Nanobody design against a LysM peptidoglycan-binding domain-containing protein from Saprospiraceae

Target sequence: MTHTPNREVTVTIADGNPTSKNSNAFQYHQIEKGDTLYNLSKKYNTSVDSIKTINNLGDEGIKIGQTIRIQ

Starting nanobody (residues numbered sequentially along each chain): DVQLVESGGGLVHPGGSLRLSCAASGRTSSIYAMGWFRQAPGKDREFVAAIEWSSGIAYYADSVQGRFTISRDNDKNSVYLQMNSLKPEDTAVYYCAAVTSRDYSLDDSDFEYWGRGTQVTVSS

The two are predicted to dock like this:
């Protein structure tokens, strides 16, 4: 297999290995006014704590327009 | 019902600082998050900052990140907005607002309770 890993849940056929979800694929989300960590955790079927840990979110808070990693 | 009372507004020179306070009373145990919105004359009300009561997670508008800090004191049912490096563009009435559902957004239409506002004027 010579293809790069897929970035999203979409798994495709092009790599020659058995097709499956790439569990190592990263998902990103740009924070908009409609977003909170809670509603994002529901949208992506994950948890607020996971999102905080993945992004090393600390005391500085979250800025609208910031891109965060979901998975 | 939740009632919100803002204080701490005033006149300050550019580069100066102000600290806004908002005290909540009434059914305060229902509060999920509190925050600040602002409205300049002739403009739409815009989000400034919000903080979640239990988790302490804070959100900031892009225009104020790094200059403003929101904080909470759960024992006093209060939130604060420390505003540093103030610019004339920060001149507005600042409103405290609260929401009781964790299923909210940072849009002012989702915030259920509102204070009367406090004027902040940044002028030389």
């Amino acid at each position: 297999m010579t293809h790069t890993p897929n970035r999203e849940v979409t798994v495709t056929i092009a790599d020659g290995n058995p097709t499956s979800k790439n569990s190592n694929a990263f998902q990103y989300h740009q924070i908009e006014k409609g977003d909170t960590l809670y509603n994002l955790s529901k949208k992506y079927n994950t948890s607020v704590d996971s999102i905080k840990t993945i992004n090393n979110l600390g005391d500085e808070g979250i800025k609208i327009g910031q891109t965060i990693r979901i998975q | 019902d939740v009632q919100l009372v803002e204080s701490g507004g005033g006149l300050v020179h550019p580069g100066g600082s102000l600290r806004l306070s908002c005290a909540a009373s009434g059914r305060t145990s229902s509060i999920y998050a509190m925050g600040w919105f602002r409205q300049a004359p002739g403009k739409d009300r815009e989000f400034v900052a919000a903080i979640e009561w239990s988790s302490g997670i804070a959100y900031y508008a892009d225009s104020v990140q790094g200059r403003f800090t929101i904080s909470r004191d759960n024992d006093k049912n209060s939130v604060y907005l420390q505003m540093n490096s103030l610019k004339p563009e920060d001149t507005a009435v600042y409103y405290c607002a609260a929401v009781t559902s964790r299923d909210y957004s940072l849009d002012d239409s989702d915030f259920e309770y509102w204070g009367r506002g406090t004027q902040v004027t940044v002028s030389s």

All structures and binding outcomes below were predicted by computer, not measured.

Round 1. A58S+Y59F greatly reduced predicted binding, and no reliable pose emerged. In the nanobody's CDR2, Ala58 had shared a backbone hydrogen bond with target Ile62, while Tyr59 lay against target Thr36 and Ile62 and hydrogen-bonded to the target's Leu37 backbone. Phenylalanine lacks the hydroxyl for that bond, a plausible cause, although the replacements were not separated. The starting design remained the baseline.

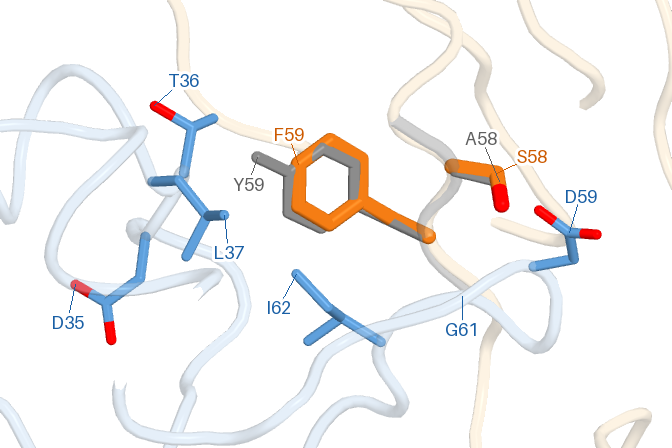
A58S+Y59F laid onto the baseline pose, with old side chains gray, new ones orange and target residues, including Thr36, Leu37 and Ile62, blue. Dashes in these pictures mark polar contacts in a single prediction; only those that persist from model to model count as bonds in the text.

Round 2. With Y59L+L106G, predicted binding fell steeply and the pose became uncertain. Leu106 in CDR3 had rested against target Lys33 and Ile64, with a backbone hydrogen bond to Lys33. Glycine removed that side chain, while leucine at 59 offered neither ring nor hydroxyl. Either loss could have been responsible.

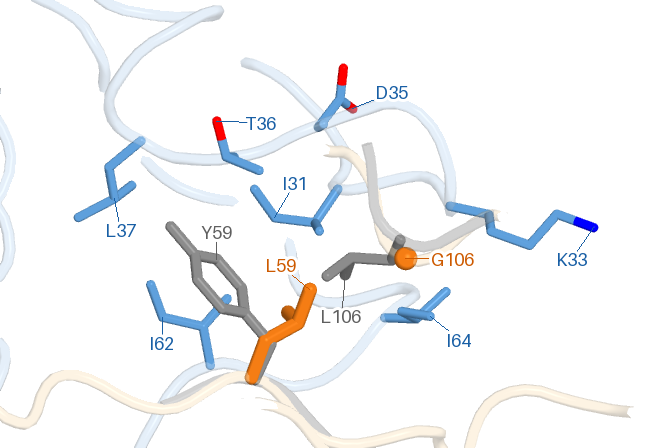
Y59L+L106G laid onto the baseline pose, near target Lys33, Thr36, Leu37, Ile62 and Ile64.

Round 3. Y59M alone sharply reduced predicted binding, leaving no dependable pose. Methionine is hydrophobic but flexible, and cannot reproduce tyrosine's hydrogen bond to target Leu37. This suggested that the site needed more than nonpolar bulk.

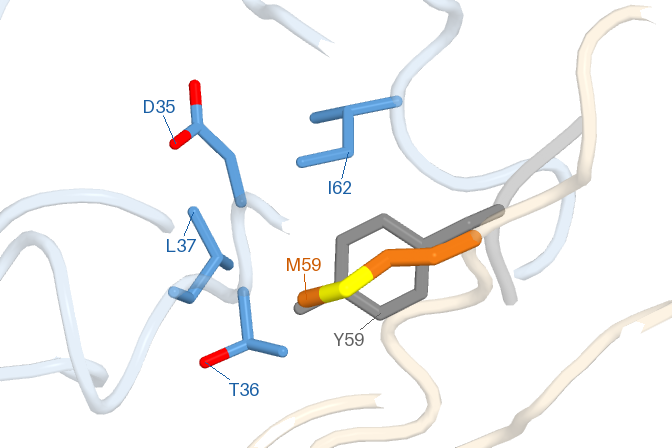
Y59M near target Thr36, Leu37 and Ile62.

Round 4. A58E+L106I also brought a large reduction in predicted binding, with no settled pose. Glutamate added negative charge near target Asp59, and isoleucine moved the side-chain branch closer to the backbone that had bonded to target Lys33. Repulsion or a poorer fit may have contributed.

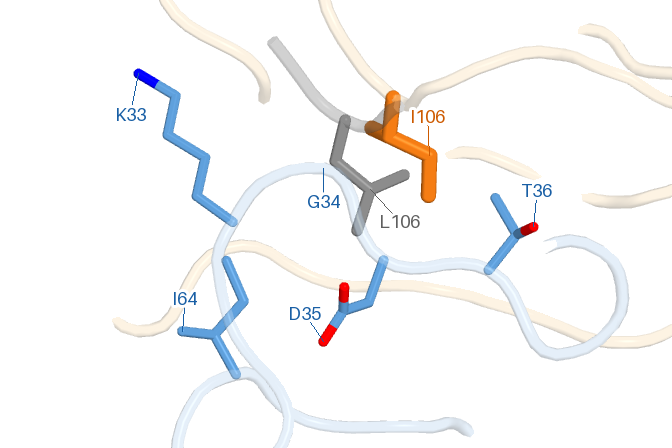
L106I near target Lys33, Gly34 and Ile64.

Round 5. Y32P+Y59W left predicted binding far below the baseline and the pose unresolved. Tyr32 in CDR1 had made no steady target contact, though proline could have distorted its loop. Tryptophan kept position 59 aromatic, but its larger ring and differently placed donor may have failed to match the target's Leu37 backbone.

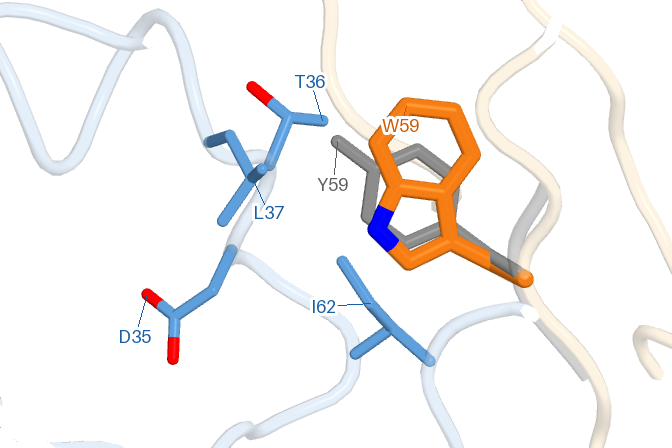
Y59W laid onto the baseline pose, near target Thr36, Leu37 and Ile62.

Round 6. For Y59M+S105T, predicted binding was heavily reduced, again without a trustworthy pose. Ser105 in CDR3 had sat against target Gly34. Since Y59M had produced this result alone, the round revealed little about threonine.

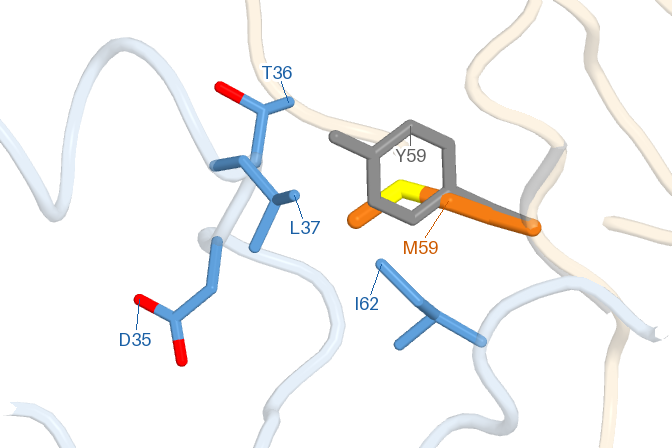
Y59M laid onto the baseline pose, near target Thr36, Leu37 and Ile62.

Round 7. S105P greatly reduced predicted binding, and the nanobody could not be placed reliably. Proline removes a backbone NH and restricts the chain. It probably disturbed the stretch of CDR3 where Ser105 met target Gly34 and neighboring Leu106 bonded to target Lys33.

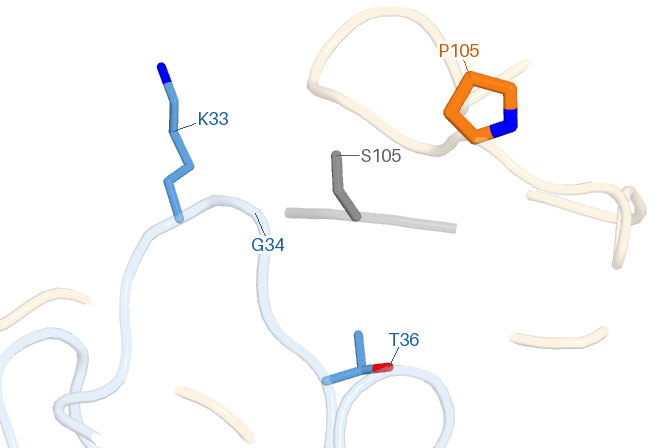
S105P laid onto the baseline pose, near target Lys33, Gly34 and Thr36.

Round 8. R102P+S105I caused a severe drop in predicted binding and gave no clear pose. Arg102 in CDR3 had leaned on target Tyr38 and hydrogen-bonded to it, which proline's side chain cannot do. Isoleucine may also have been too bulky against target Gly34.

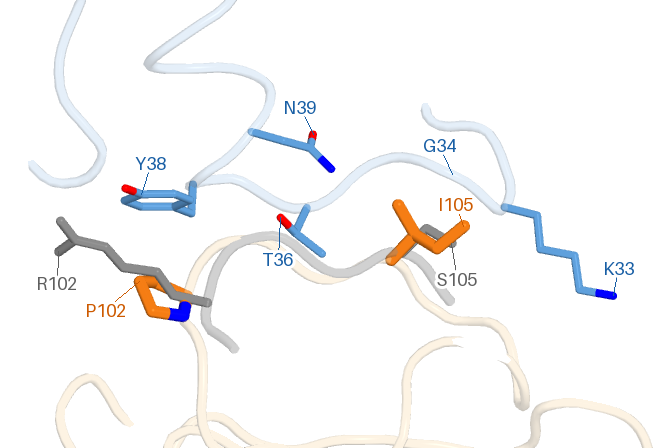
R102P+S105I near target Gly34, Thr36 and Tyr38.

Round 9. L106Q by itself reduced predicted binding drastically, and no credible pose remained. Glutamine put a polar amide where leucine had met target Ile64 and Lys33, suggesting that this site favored a hydrophobic side chain.

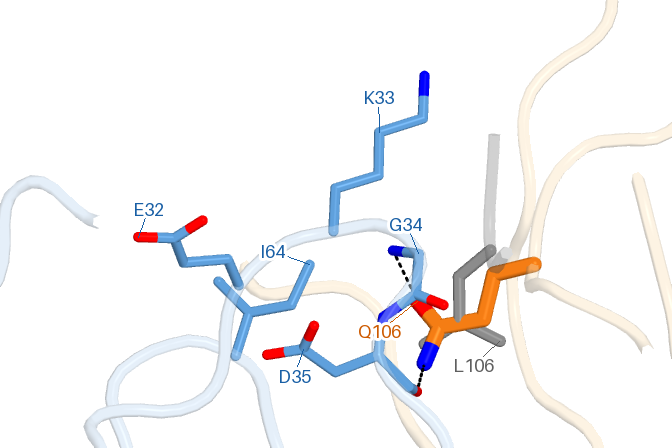
L106Q near target Lys33, Gly34 and Ile64.

Round 10. R102M reduced predicted binding, though less severely. Methionine still lay against target Tyr38 but lost arginine's hydrogen bond, and nanobody Asp107 no longer packed against target Lys33. Arginine's polar tip may have helped seat the loop. The baseline was still the starting design.

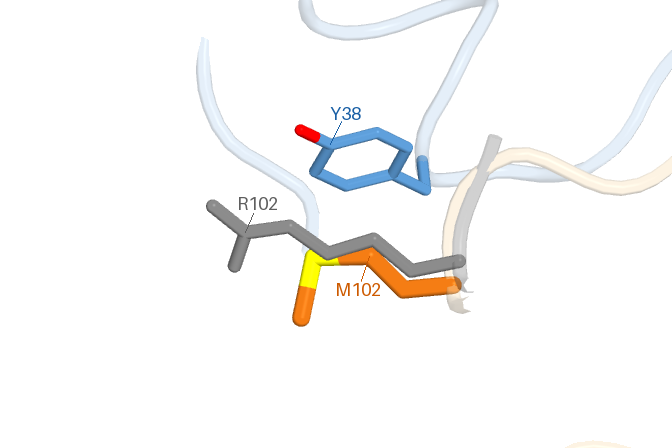
R102M beside target Tyr38.

Round 11. S105T+F111Y improved predicted binding and became the baseline. Threonine kept the contact with target Gly34, while CDR3 position 111 had no steady target contact before or after. Nanobody Tyr104 lost its backbone hydrogen bond to target Asn39. The contacts did not explain the gain, and neither replacement could be credited alone.

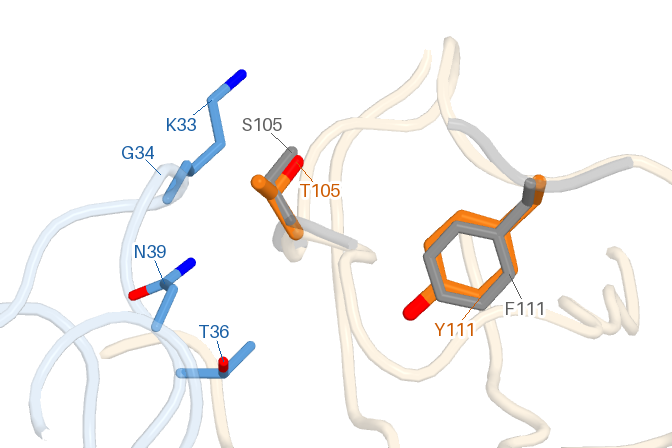
S105T+F111Y with target Lys33, Gly34, Thr36 and Asn39.

Round 12. Predicted binding improved with W53L+D107E, and both replacements were carried forward. Asp107 had originally formed a salt bridge with target Lys33 but only grazed it in the baseline. Glutamate packed against that lysine, perhaps through its longer reach. Position 53 in CDR2 made no steady target contact with either residue, although an indirect contribution remained possible.

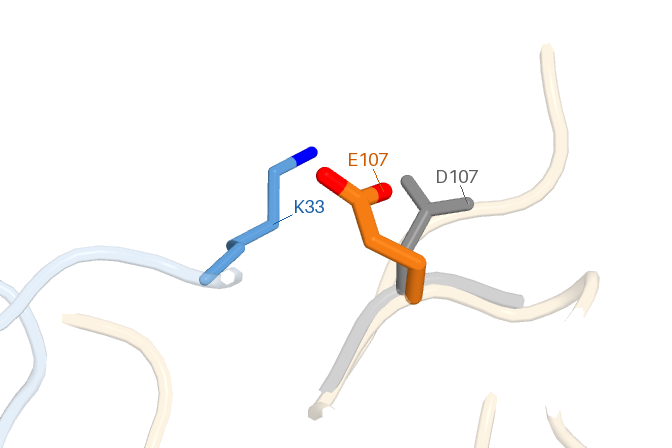
D107E beside target Lys33.

Round 13. S55D left predicted binding essentially unchanged and was not kept. Neither serine nor aspartate at this CDR2 position touched the target consistently, so the added charge apparently had little to act on.

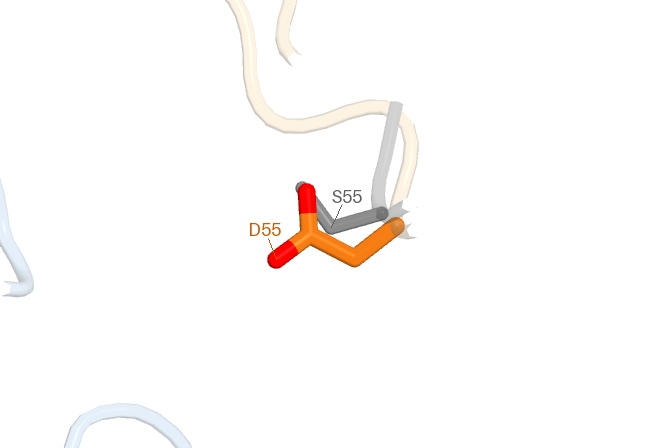
S55D, with no target residue close enough to be drawn.

Round 14. R102L+D103I strongly reduced predicted binding. Leucine lay against target Tyr38, as Arg102 had in the baseline, and position 103 merely brushed Tyr38 before and after. These contacts did not account for the decline. Exchanging charged residues for hydrophobic ones may have unsettled CDR3.

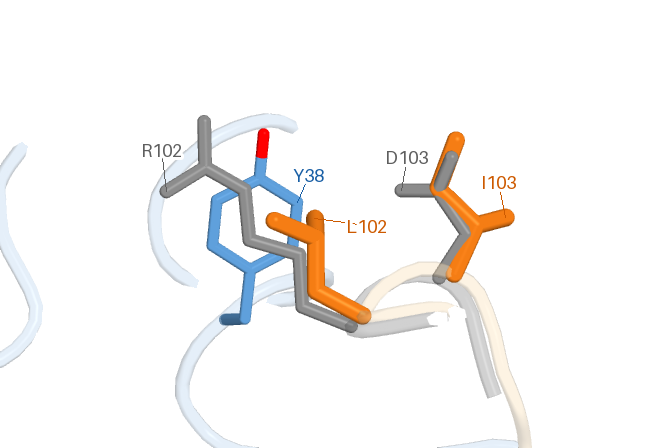
R102L+D103I beside target Tyr38.

Round 15. L106Q+E107D reduced predicted binding by a wide margin and left the pose undetermined. Aspartate shortened the side chain that had reached target Lys33. Glutamine, already damaging alone in round 9, was the likelier cause, since it again displaced leucine from target Ile64.

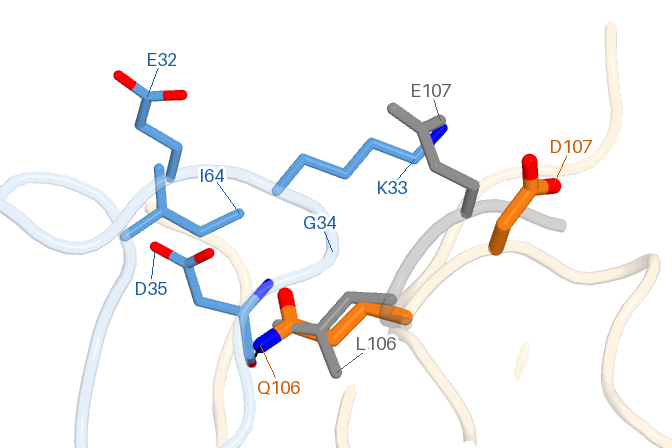
L106Q+E107D near target Lys33, Gly34 and Ile64.

Round 16. With R102P+E107R, predicted binding was reduced. Proline still touched target Tyr38 and arginine still touched target Lys33, but the latter now paired like charges. That repulsion or proline's rigidity could have been the cost. The round 12 design stayed as the baseline.

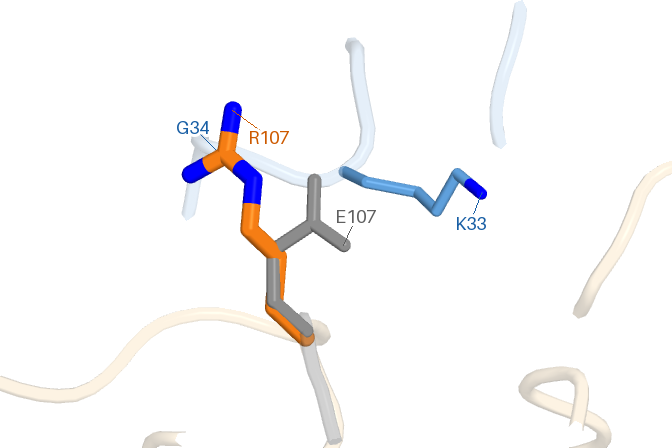
E107R near target Lys33 and Gly34.

Round 17. A58K improved predicted binding and was retained. Lysine preserved the backbone hydrogen bond with target Ile62 and added a hydrogen bond to the backbone of target Asp59, beyond alanine's reach. This probably outweighed the loss of contact between nanobody Tyr60 and target Gly61. The positive charge may also have suited the target's acidic Asp59 and Glu60.

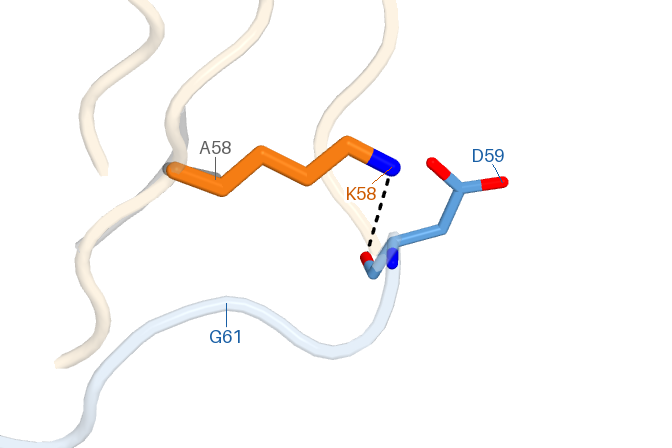
A58K near target Asp59 and Gly61.

The round 17 design was the best overall, carrying W53L+A58K+S105T+D107E+F111Y. Its predicted binding was greatly improved over the start, and its interface was modelled with confidence.

Final sequence: DVQLVESGGGLVHPGGSLRLSCAASGRTSSIYAMGWFRQAPGKDREFVAAIELSSGIKYYADSVQGRFTISRDNDKNSVYLQMNSLKPEDTAVYYCAAVTSRDYTLEDSDYEYWGRGTQVTVSS

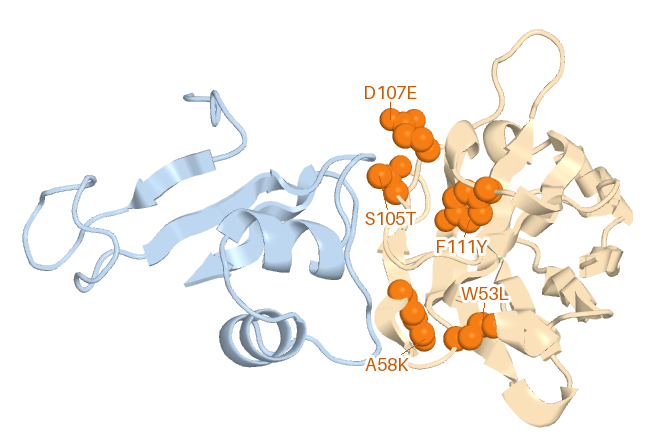
The final complex, with the target pale blue, the nanobody pale orange and the side chains that differ from the start as orange spheres.

Against this target, the predictions favored a nanobody anchored by Tyr59 and Leu106. Position 59 called for tyrosine, with its ring against target Thr36 and Ile62 and its hydroxyl toward the target's Leu37 backbone. Position 106 called for leucine against target Lys33 and Ile64. Every variant altering either position lost its pose, although only Y59M and L106Q were tested alone.

Around these anchors, the predictions favored lysine at 58 reaching the target's Asp59 backbone, arginine at 102 against target Tyr38, a small side chain such as threonine at 105 against target Gly34, and glutamate at 107 beside target Lys33. Other nanobody contacts persisted but were never varied: Tyr60 paired its backbone with target Ile62 and Ile64, Asp62 formed a salt bridge with target Lys63, and Phe47, Ile57, Gln65 and Tyr104 met target Ile64, Leu37, Lys63 and Thr36, respectively.

The predictions disfavored replacing Tyr59, making position 106 polar, placing proline at 105, and exchanging Arg102 for a nonpolar residue. Negative charge at 58, positive charge at 107 and isoleucine at 103 or 105 also looked unfavorable, though each was seen only alongside another replacement.